The target is an LLM class flavin-dependent oxidoreductase from Streptomyces.

Target sequence: MPWRGRGARMEEILDVLDHVWSGSSAEYKGALWTIPSAHIETLPVQRPRPPVLLGGFTPATLERIGRRADGWAGVGLPVPQLAYVISQIREIAEAAGRDPDALRTVVRVNPVVNAEAAPSDAVPHRGTVVQVSDYLLAAHAAGADEVLIDLQQTARNAEELTDLAHRFHEQLSKG

Starting minibinder sequence: DVERAREARNEFASDLFDDFGISATAAPAYAFPFDDDGRVRRPRLVLVVFLSPGDVALEFRSDPDDD

Predicted complex (target, then binder):
Amino acid sequence: MPWRGRGARMEEILDVLDHVWSGSSAEYKGALWTIPSAHIETLPVQRPRPPVLLGGFTPATLERIGRRADGWAGVGLPVPQLAYVISQIREIAEAAGRDPDALRTVVRVNPVVNAEAAPSDAVPHRGTVVQVSDYLLAAHAAGADEVLIDLQQTARNAEELTDLAHRFHEQLSKG
Amino acid sequence: DVERAREARNEFASDLFDDFGISATAAPAYAFPFDDDGRVRRPRLVLVVFLSPGDVALEFRSDPDDD
């Protein structure tokens, strides 16, 4: 187990976010962080709070997701593993009295996109637009509600970024 | 432009959580949501803020100027 206290850290981050976005002016003081009682400037943002997603897939993390998160921040795992993790989170949410459909799964990939096809075991870390898109469509079929594509490893400027995003949109739309 | 907006949002998100002493990094991404029919919806530029070495991710929707 590489990180003792990781679960406590995740719990306290969630407690801090609940406090900051609750509109409370009271001090929060936890084991790791202290949020002063005055002048929490993030409250003037009058939007619904951003979705809070947790990463990882240890049993403790899945329990935490099902109990109190808005969803799971998935990564480019083999699709059967994605399906398994998603099914576990849904079971845990149901056991905690939550609607499993209220939780979201968001799969994020950060591919190196090339014109030349990559070996299948390198996808989705590397591949063509078609290869990465096929993976993402399979991830959706396994239960992902949304896919995020971070193109920073491929795009060199805003024009390339926009072009790649359009190419992915076209390819994903064929599914 | 998109790159300048991305840089500004990354800087803002880092500063926000630095005031709490929470390590944060941010990366923009294109979000592709799927509808009930399995069709991909219009992509949205989002800012993903990673707290505590990627254990917690916040998805900040792009402002209405993307709509």
């Amino acid at each position: 187990m590489p990180w003792r206290g990781r679960g406590a850290r995740m719990e306290e981050i969630l407690d801090v976010l609940d406090h900051v976005w609750s509109g409370s002016s009271a001090e929060y003081k936890g084991a790791l962080w202290t949020i002063p009682s005055a002048h929490i400037e993030t409250l003037p943002v009058q939007r619904p709070r951003p979705p809070v997603l947790l990463g990882g897939f240890t049993p403790a993390t899945l329990e935490r997701i099902g109990r109190r998160a808005d969803g799971w921040a998935g990564v480019g795992l083999p699709v059967p593993q994605l399906a398994y993790v998603i099914s576990q989170i849904r079971e845990i949410a149901e056991a905690a009295g939550r609607d499993p459909d209220a939780l979201r799964t968001v799969v994020r990939v950060n591919p190196v996109v090339n014109a030349e096809a990559a070996p299948s075991d390198a996808v989705p870390h590397r591949g063509t637009v078609v290869q990465v898109s096929d993976y993402l469509l399979a991830a959706h079929a396994a239960g992902a509600d949304e896919v995020l594509i971070d193109l920073q490893q491929t795009a060199r400027n805003a024009e390339e970024l926009t072009d790649l995003a359009h190419r992915f949109h076209e390819q994903l739309s064929k599914g | 432009d998109v790159e300048r907006a991305r840089e500004a949002r990354n800087e803002f998100a880092s500063d926000l959580f630095d005031d709490f002493g929470i390590s944060a990094t941010a990366a923009p991404a294109y979000a592709f949501p799927f509808d009930d029919d399995g069709r991909v919806r219009r992509p949205r530029l989002v800012l993903v803020v990673f707290l505590s070495p990627g254990d917690v991710a916040l998805e900040f929707r792009s402002d209405p100027d993307d709509d």

All structures and binding effects described here are computed predictions, not measurements.

## Mutant 1: R6E/A29L/R42T

The binder's Ala29, in strand 1, rests on the target's Asp150, while its Arg6 and Arg42 only graze the target's Gln152 and His169, respectively. Is there any predicted binding penalty from R6E/A29L/R42T?

Yes, there is a penalty, and the starting design stays. The mutant has no reliable modelled pose, so we cannot read its contacts or tell which mutation is responsible.

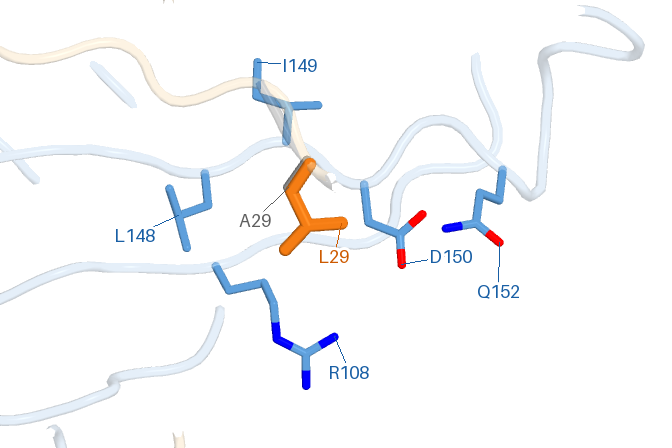
A29L near the target's Leu148, Ile149 and Asp150, with the old side chain gray, the new one orange and target residues blue. Dashes in these pictures mark polar contacts in a single prediction; the text follows the consensus of the predictions, so the two can differ.

## Mutant 2: L16N/F34L/V40H

The binder's Leu16, in helix 1, touches the target's Thr42. Its loop residue Phe34 lies against the target's Leu137, His140 and Val147, and its Val40 against Leu172 and Ser173. Is L16N/F34L/V40H predicted to bind more tightly than the starting design?

No, predicted binding is far weaker, and the mutant is dropped. Its placement on the target is uncertain. Shrinking one hydrophobic side chain and making two others polar plausibly costs a lot of packing, though the effects cannot be separated here.

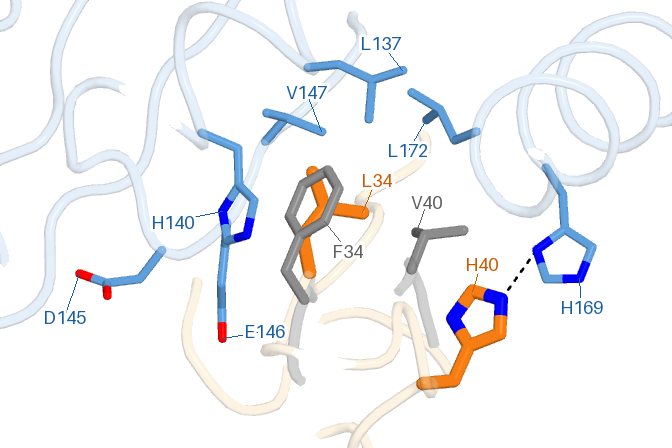
F34L and V40H with the target's Leu137, His140, Val147, His169 and Leu172.

## Mutant 3: F50N/S52A

In strand 2, the binder's Phe50 leans on the target's Arg108, and the binder's nearby Ser52 brushes the target's Arg9 and Ile13. What happens to predicted binding with F50N/S52A?

It likely goes down, so neither mutation is kept. Again no dependable pose emerges. An aromatic ring can stack against arginine in a way asparagine cannot match, but S52A may also contribute.

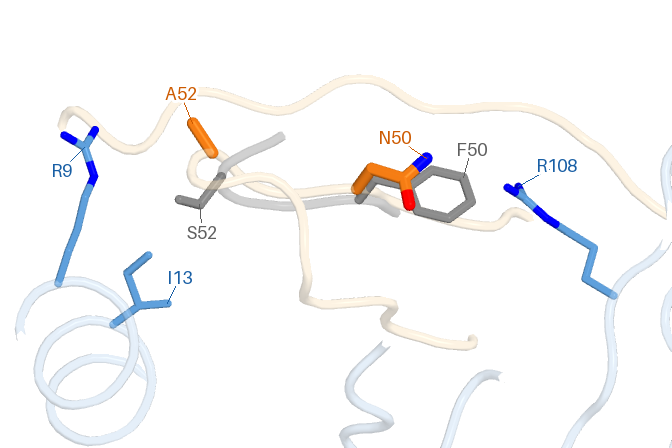
F50N and S52A with the target's Arg9, Ile13 and Arg108.

## Mutant 4: A27G/F32Y

In strand 1, the binder's Ala27 hardly meets the target. Its Phe32 pairs backbone to backbone with the target's Val147 and nestles among Ile149, Phe168, His169 and Leu172. Does A27G/F32Y make the binder less effective in the predictions?

No, it is about equally effective, and the starting design remains. Tyr32 keeps the ring's contacts and adds a hydrogen bond to the backbone of the target's Ala165, while some hydrophobic packing is lost elsewhere. The pocket seems to accept either aromatic ring.

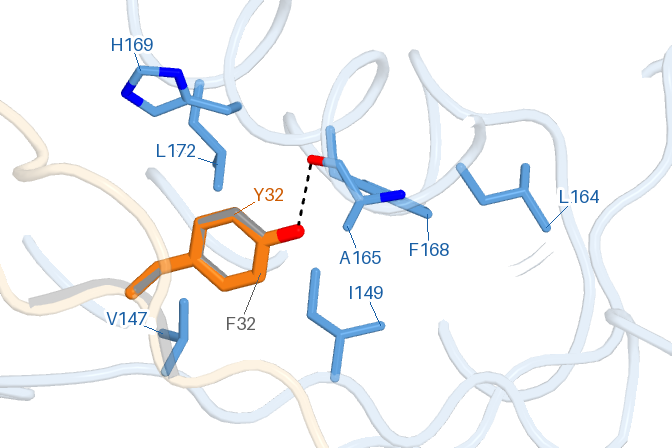
F32Y among the target's Val147, Ile149, Ala165, Phe168, His169 and Leu172.

## Mutant 5: D55S/A57V

The binder's loop residue Asp55 forms a salt bridge with the target's Arg6, touches Met10 and makes a backbone hydrogen bond with Gly55. The binder's Ala57, in strand 3, pairs with the target's Leu53. What would you expect D55S/A57V to do to binding strength?

It probably strengthens it, and this becomes the best design so far. Ser55 gives up the salt bridge, but both backbone pairings survive, and Val57 reaches the target's Ala73. Valine favors strands and offers more nonpolar surface, which may explain the gain, although neither mutation is tried alone.

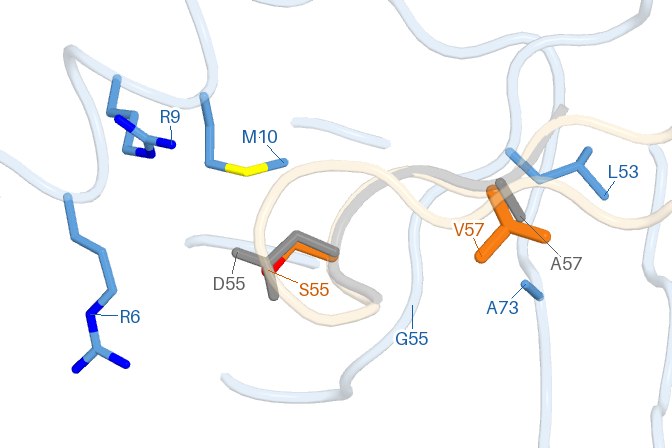
D55S and A57V with the target's Arg6, Met10, Leu53, Gly55 and Ala73.

## Mutant 6: A29I

The binder's small Ala29 packs only against the target's Asp150. Would A29I be expected to bind less well than the best design so far?

No, it is predicted to bind better and is carried forward. Ile29 spreads over the target's Leu148 and Ile149 as well as Asp150, probably filling space that alanine leaves empty. Leucine here was part of a poorer mutant, so either isoleucine's strand-friendly branching matters or leucine's companion mutations did the harm.

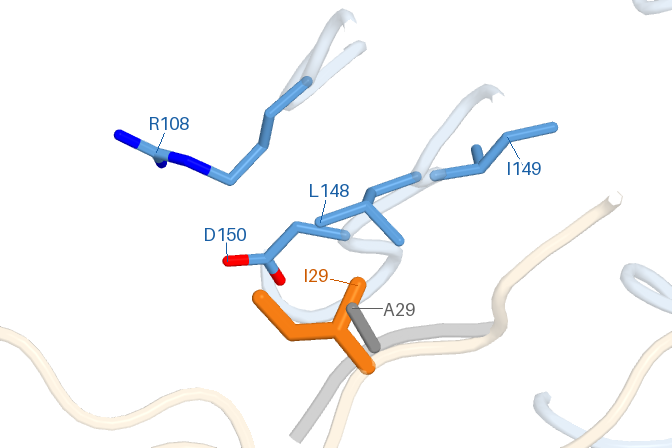
A29I beside the target's Arg108, Leu148, Ile149 and Asp150.

## Mutant 7: R9F/F20L/V56I

In helix 1, the binder's Arg9 has no lasting target contact, while its Phe20 touches the target's Val20 and Ile35. In strand 3, its Val56 sits against the target's Met10, Ile13 and Leu54. Does R9F/F20L/V56I carry a predicted binding penalty?

None; it brings a bonus, and all three mutations are kept. Leu20 now lies on the target's Trp33 and Ile35, Ile56 keeps valine's partners, and Phe9 still makes no steady contact. The binder's Asp19 also gains a hydrogen bond to the target's His39. A snugger hydrophobic fit is plausible, but no single mutation can take the credit.

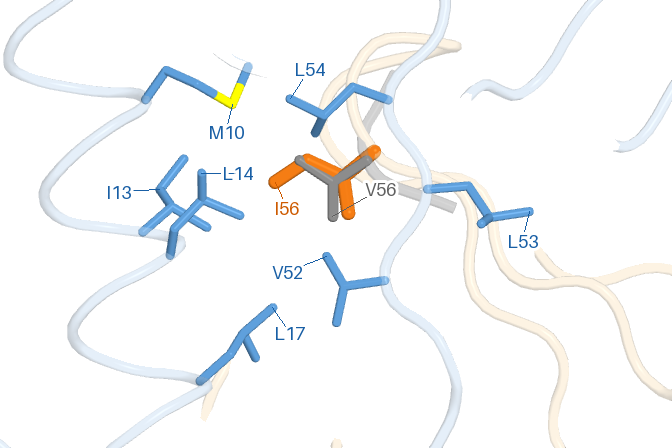
V56I with the target's Met10, Ile13, Leu17 and Leu54.

## Mutant 8: E59Q

The binder's Glu59, in strand 3, forms a salt bridge with the target's Arg104 but also sits near the like-charged Glu146. Does E59Q bind more tightly than the best design so far in the predictions?

No, predicted binding is essentially unchanged, so Glu59 stays. Gln59 hydrogen-bonds to the target's Glu146 and loses the salt bridge. Removing an attraction along with a repulsion may simply cancel out.

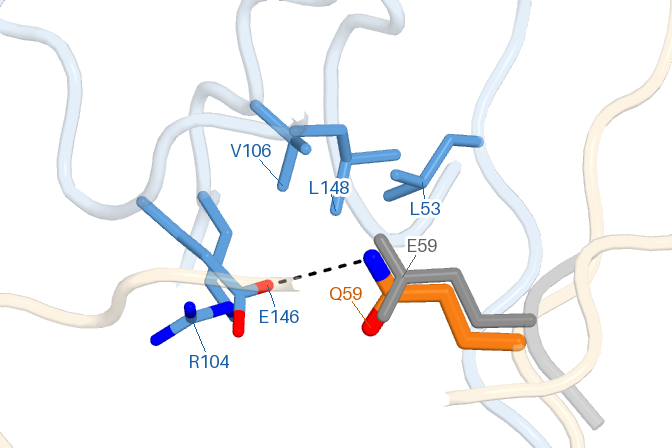
E59Q near the target's Arg104 and Glu146.

## Mutant 9: G54H

The binder's Gly54, in the loop before strand 3, makes only glancing contact with the target's Gly55. What does G54H do to predicted binding?

It likely stays put, and the mutation is not adopted. His54 packs against the target's Met10 and Ile13, but the binder's Ile56 loses touch with Ile13. Contact appears to be redistributed rather than added.

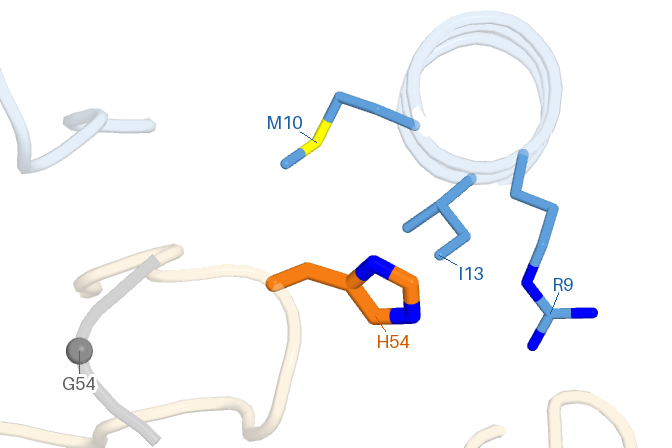
G54H near the target's Arg9, Met10 and Ile13, with the old binder overlaid on the new pose.

## Mutant 10: A8D/Y30T/V40P

The binder's Ala8, in helix 1, has no steady target partner. Its Tyr30, in strand 1, pairs with the target's Ile149 and covers Leu161 and Ala165, while its Val40 touches Leu172 and Ser173. Is A8D/Y30T/V40P predicted to make the binder less effective?

Yes, less effective, so it is set aside. Asp8 gains contact with the target's Pro44 and Val45, and Pro40 with His169. Thr30 retains the backbone pairing but no longer reaches the target's Leu161 or Ala165. Uncovering that nonpolar patch is a plausible cost, though the other mutations may share the blame.

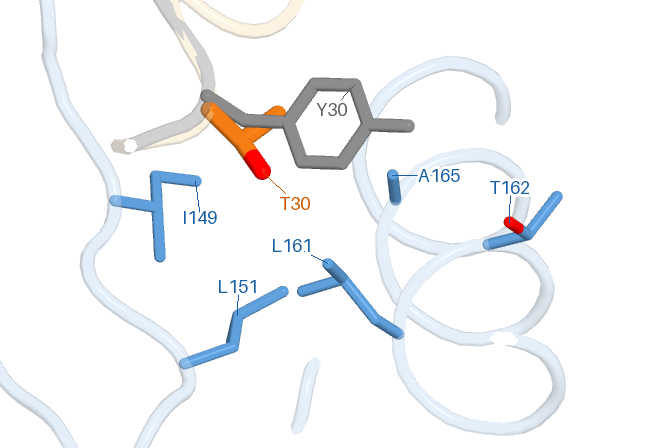
Y30T with the target's Ile149, Leu161 and Ala165.

## Mutant 11: P64A

The binder's Pro64, in the tail after strand 3, touches the target's Val45. What effect on binding, if any, would you predict for P64A?

Probably none, and proline stays. Ala64 has no persistent target contact, which suggests that this peripheral touch contributes little.

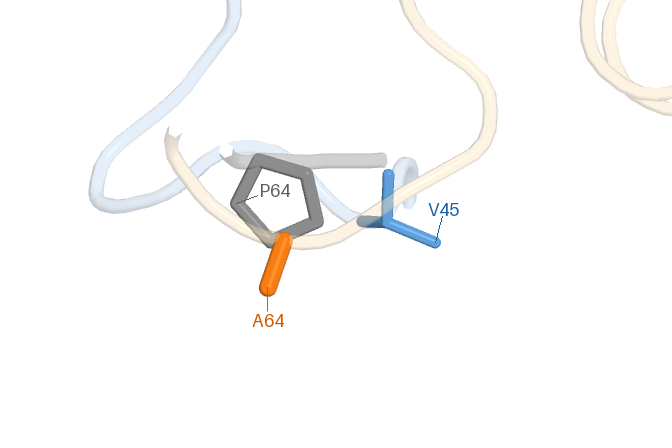
P64A near the target's Val45.

## Mutant 12: R41K

The binder's loop residue Arg41 just skims the target's His169. Would R41K bind less well than the best design so far, as modelled?

No, about as well, and arginine is retained. Lys41 preserves both the positive charge and the faint contact, so the target presumably sees little difference.

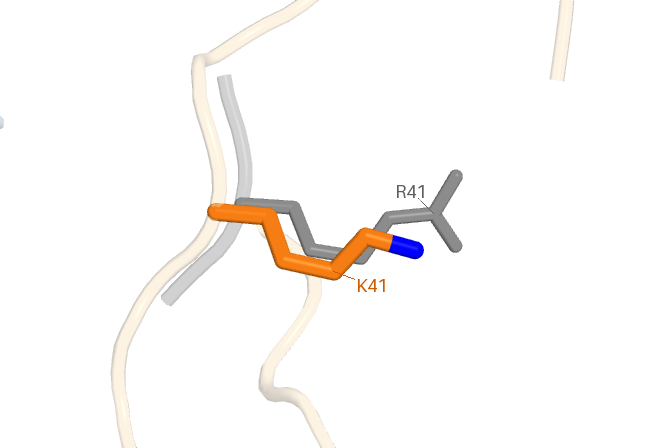
R41K, with no target residue close enough to be drawn.

## Mutant 13: F60M

In strand 3, the binder's Phe60 rests on the target's Trp21 and Pro50. Is any binding penalty expected from F60M?

None, and no bonus either, so Phe60 remains. Met60 keeps the target's Pro50 and trades Trp21 for Pro44. A flexible nonpolar side chain seems able to stand in for the ring here.

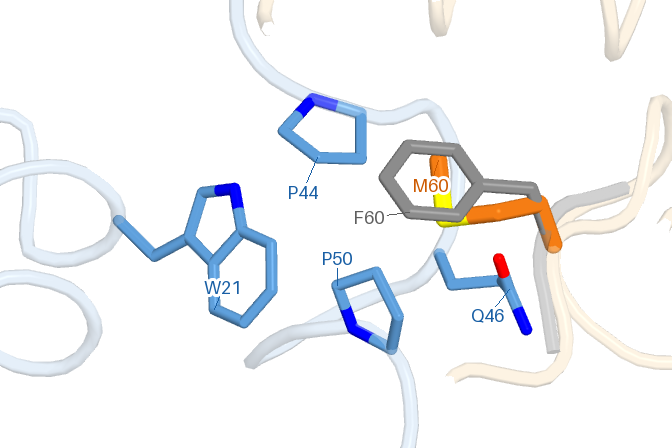
F60M with the target's Trp21, Pro44 and Pro50.

## Mutant 14: F34L

The binder's Phe34 packs against the target's Leu137, His140 and Val147, and its backbone bonds to Asp145. Is F34L on its own predicted to tighten binding?

No, predicted binding is weaker, and phenylalanine stays. Leu34 keeps the backbone bond and the target's His140 but loses Leu137 and Val147. Leucine is apparently too small to fill this pocket, which may also explain part of the large drop in mutant 2.

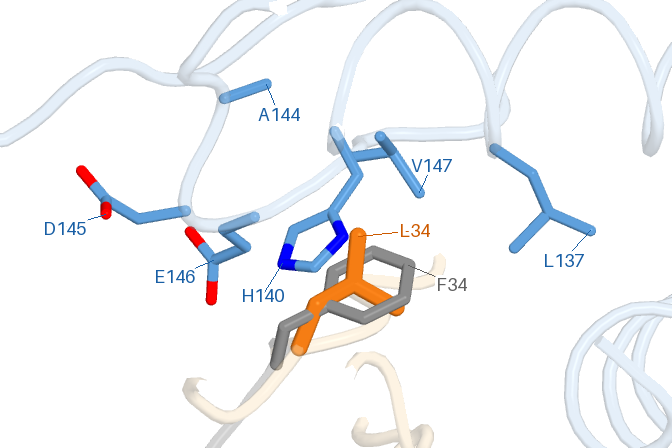
F34L with the target's Leu137, His140, Asp145 and Val147.

## Mutant 15: D15F

In helix 1, the binder's Asp15 lies against the target's His39. What happens to predicted binding in the D15F mutant?

It likely goes up, and the mutation is kept. Phe15 settles among the target's Val16, Val20, Ile35 and Leu43, and the binder's Phe12 now reaches the target's Leu17. Burying a ring in this hydrophobic patch, which suits a carboxylate poorly, probably outweighs the contacts lost elsewhere.

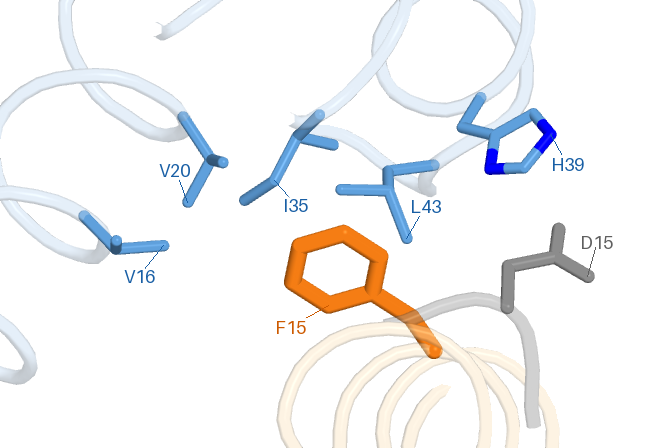
D15F with the target's Val16, Val20, Ile35, His39 and Leu43.

## The design and its target

The best design overall carries R9F/D15F/F20L/A29I/D55S/V56I/A57V. It is predicted to bind far better than the starting design, with a confidently modelled interface.

Final sequence: DVERAREAFNEFASFLFDDLGISATAAPIYAFPFDDDGRVRRPRLVLVVFLSPGSIVLEFRSDPDDD

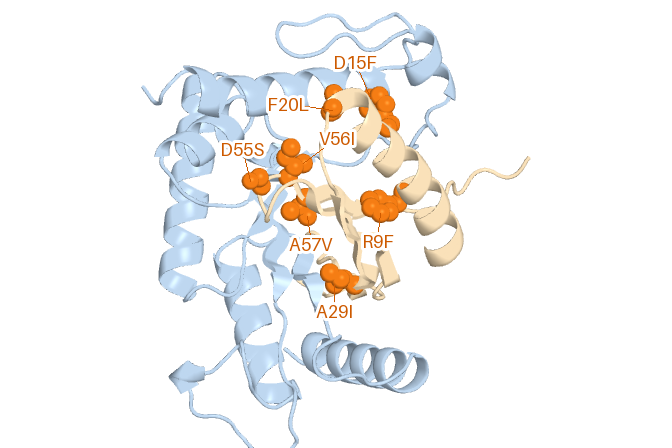
The whole final complex, with the target pale blue, the binder pale orange and side chains that differ from the start shown as orange spheres.

The predictions favor a binder that pairs its backbone with the target's strands, through binder residues 30 and 32 at the target's Ile149 and Val147 and residue 57 at Leu53. Along these strands they favor branched hydrophobic side chains: isoleucine at binder position 29 and, with less certainty, isoleucine at 56 and valine at 57.

They also favor rings on the nonpolar patches: the binder's Phe15 by the target's Val16, Val20, Ile35 and Leu43, its Phe34 by Leu137 and Val147, and phenylalanine or tyrosine at binder position 32 by Phe168 and Leu172. Evidence from combined mutations suggests keeping the binder's Tyr30 and Phe50 too. Binder positions 41, 54, 59, 60 and 64 tolerate the substitutions tried, and the salt bridges at 55 and 59 appear dispensable. What the predictions chiefly discourage is shrinking the aromatic anchors or leaving a charged side chain where a hydrophobic one could be buried.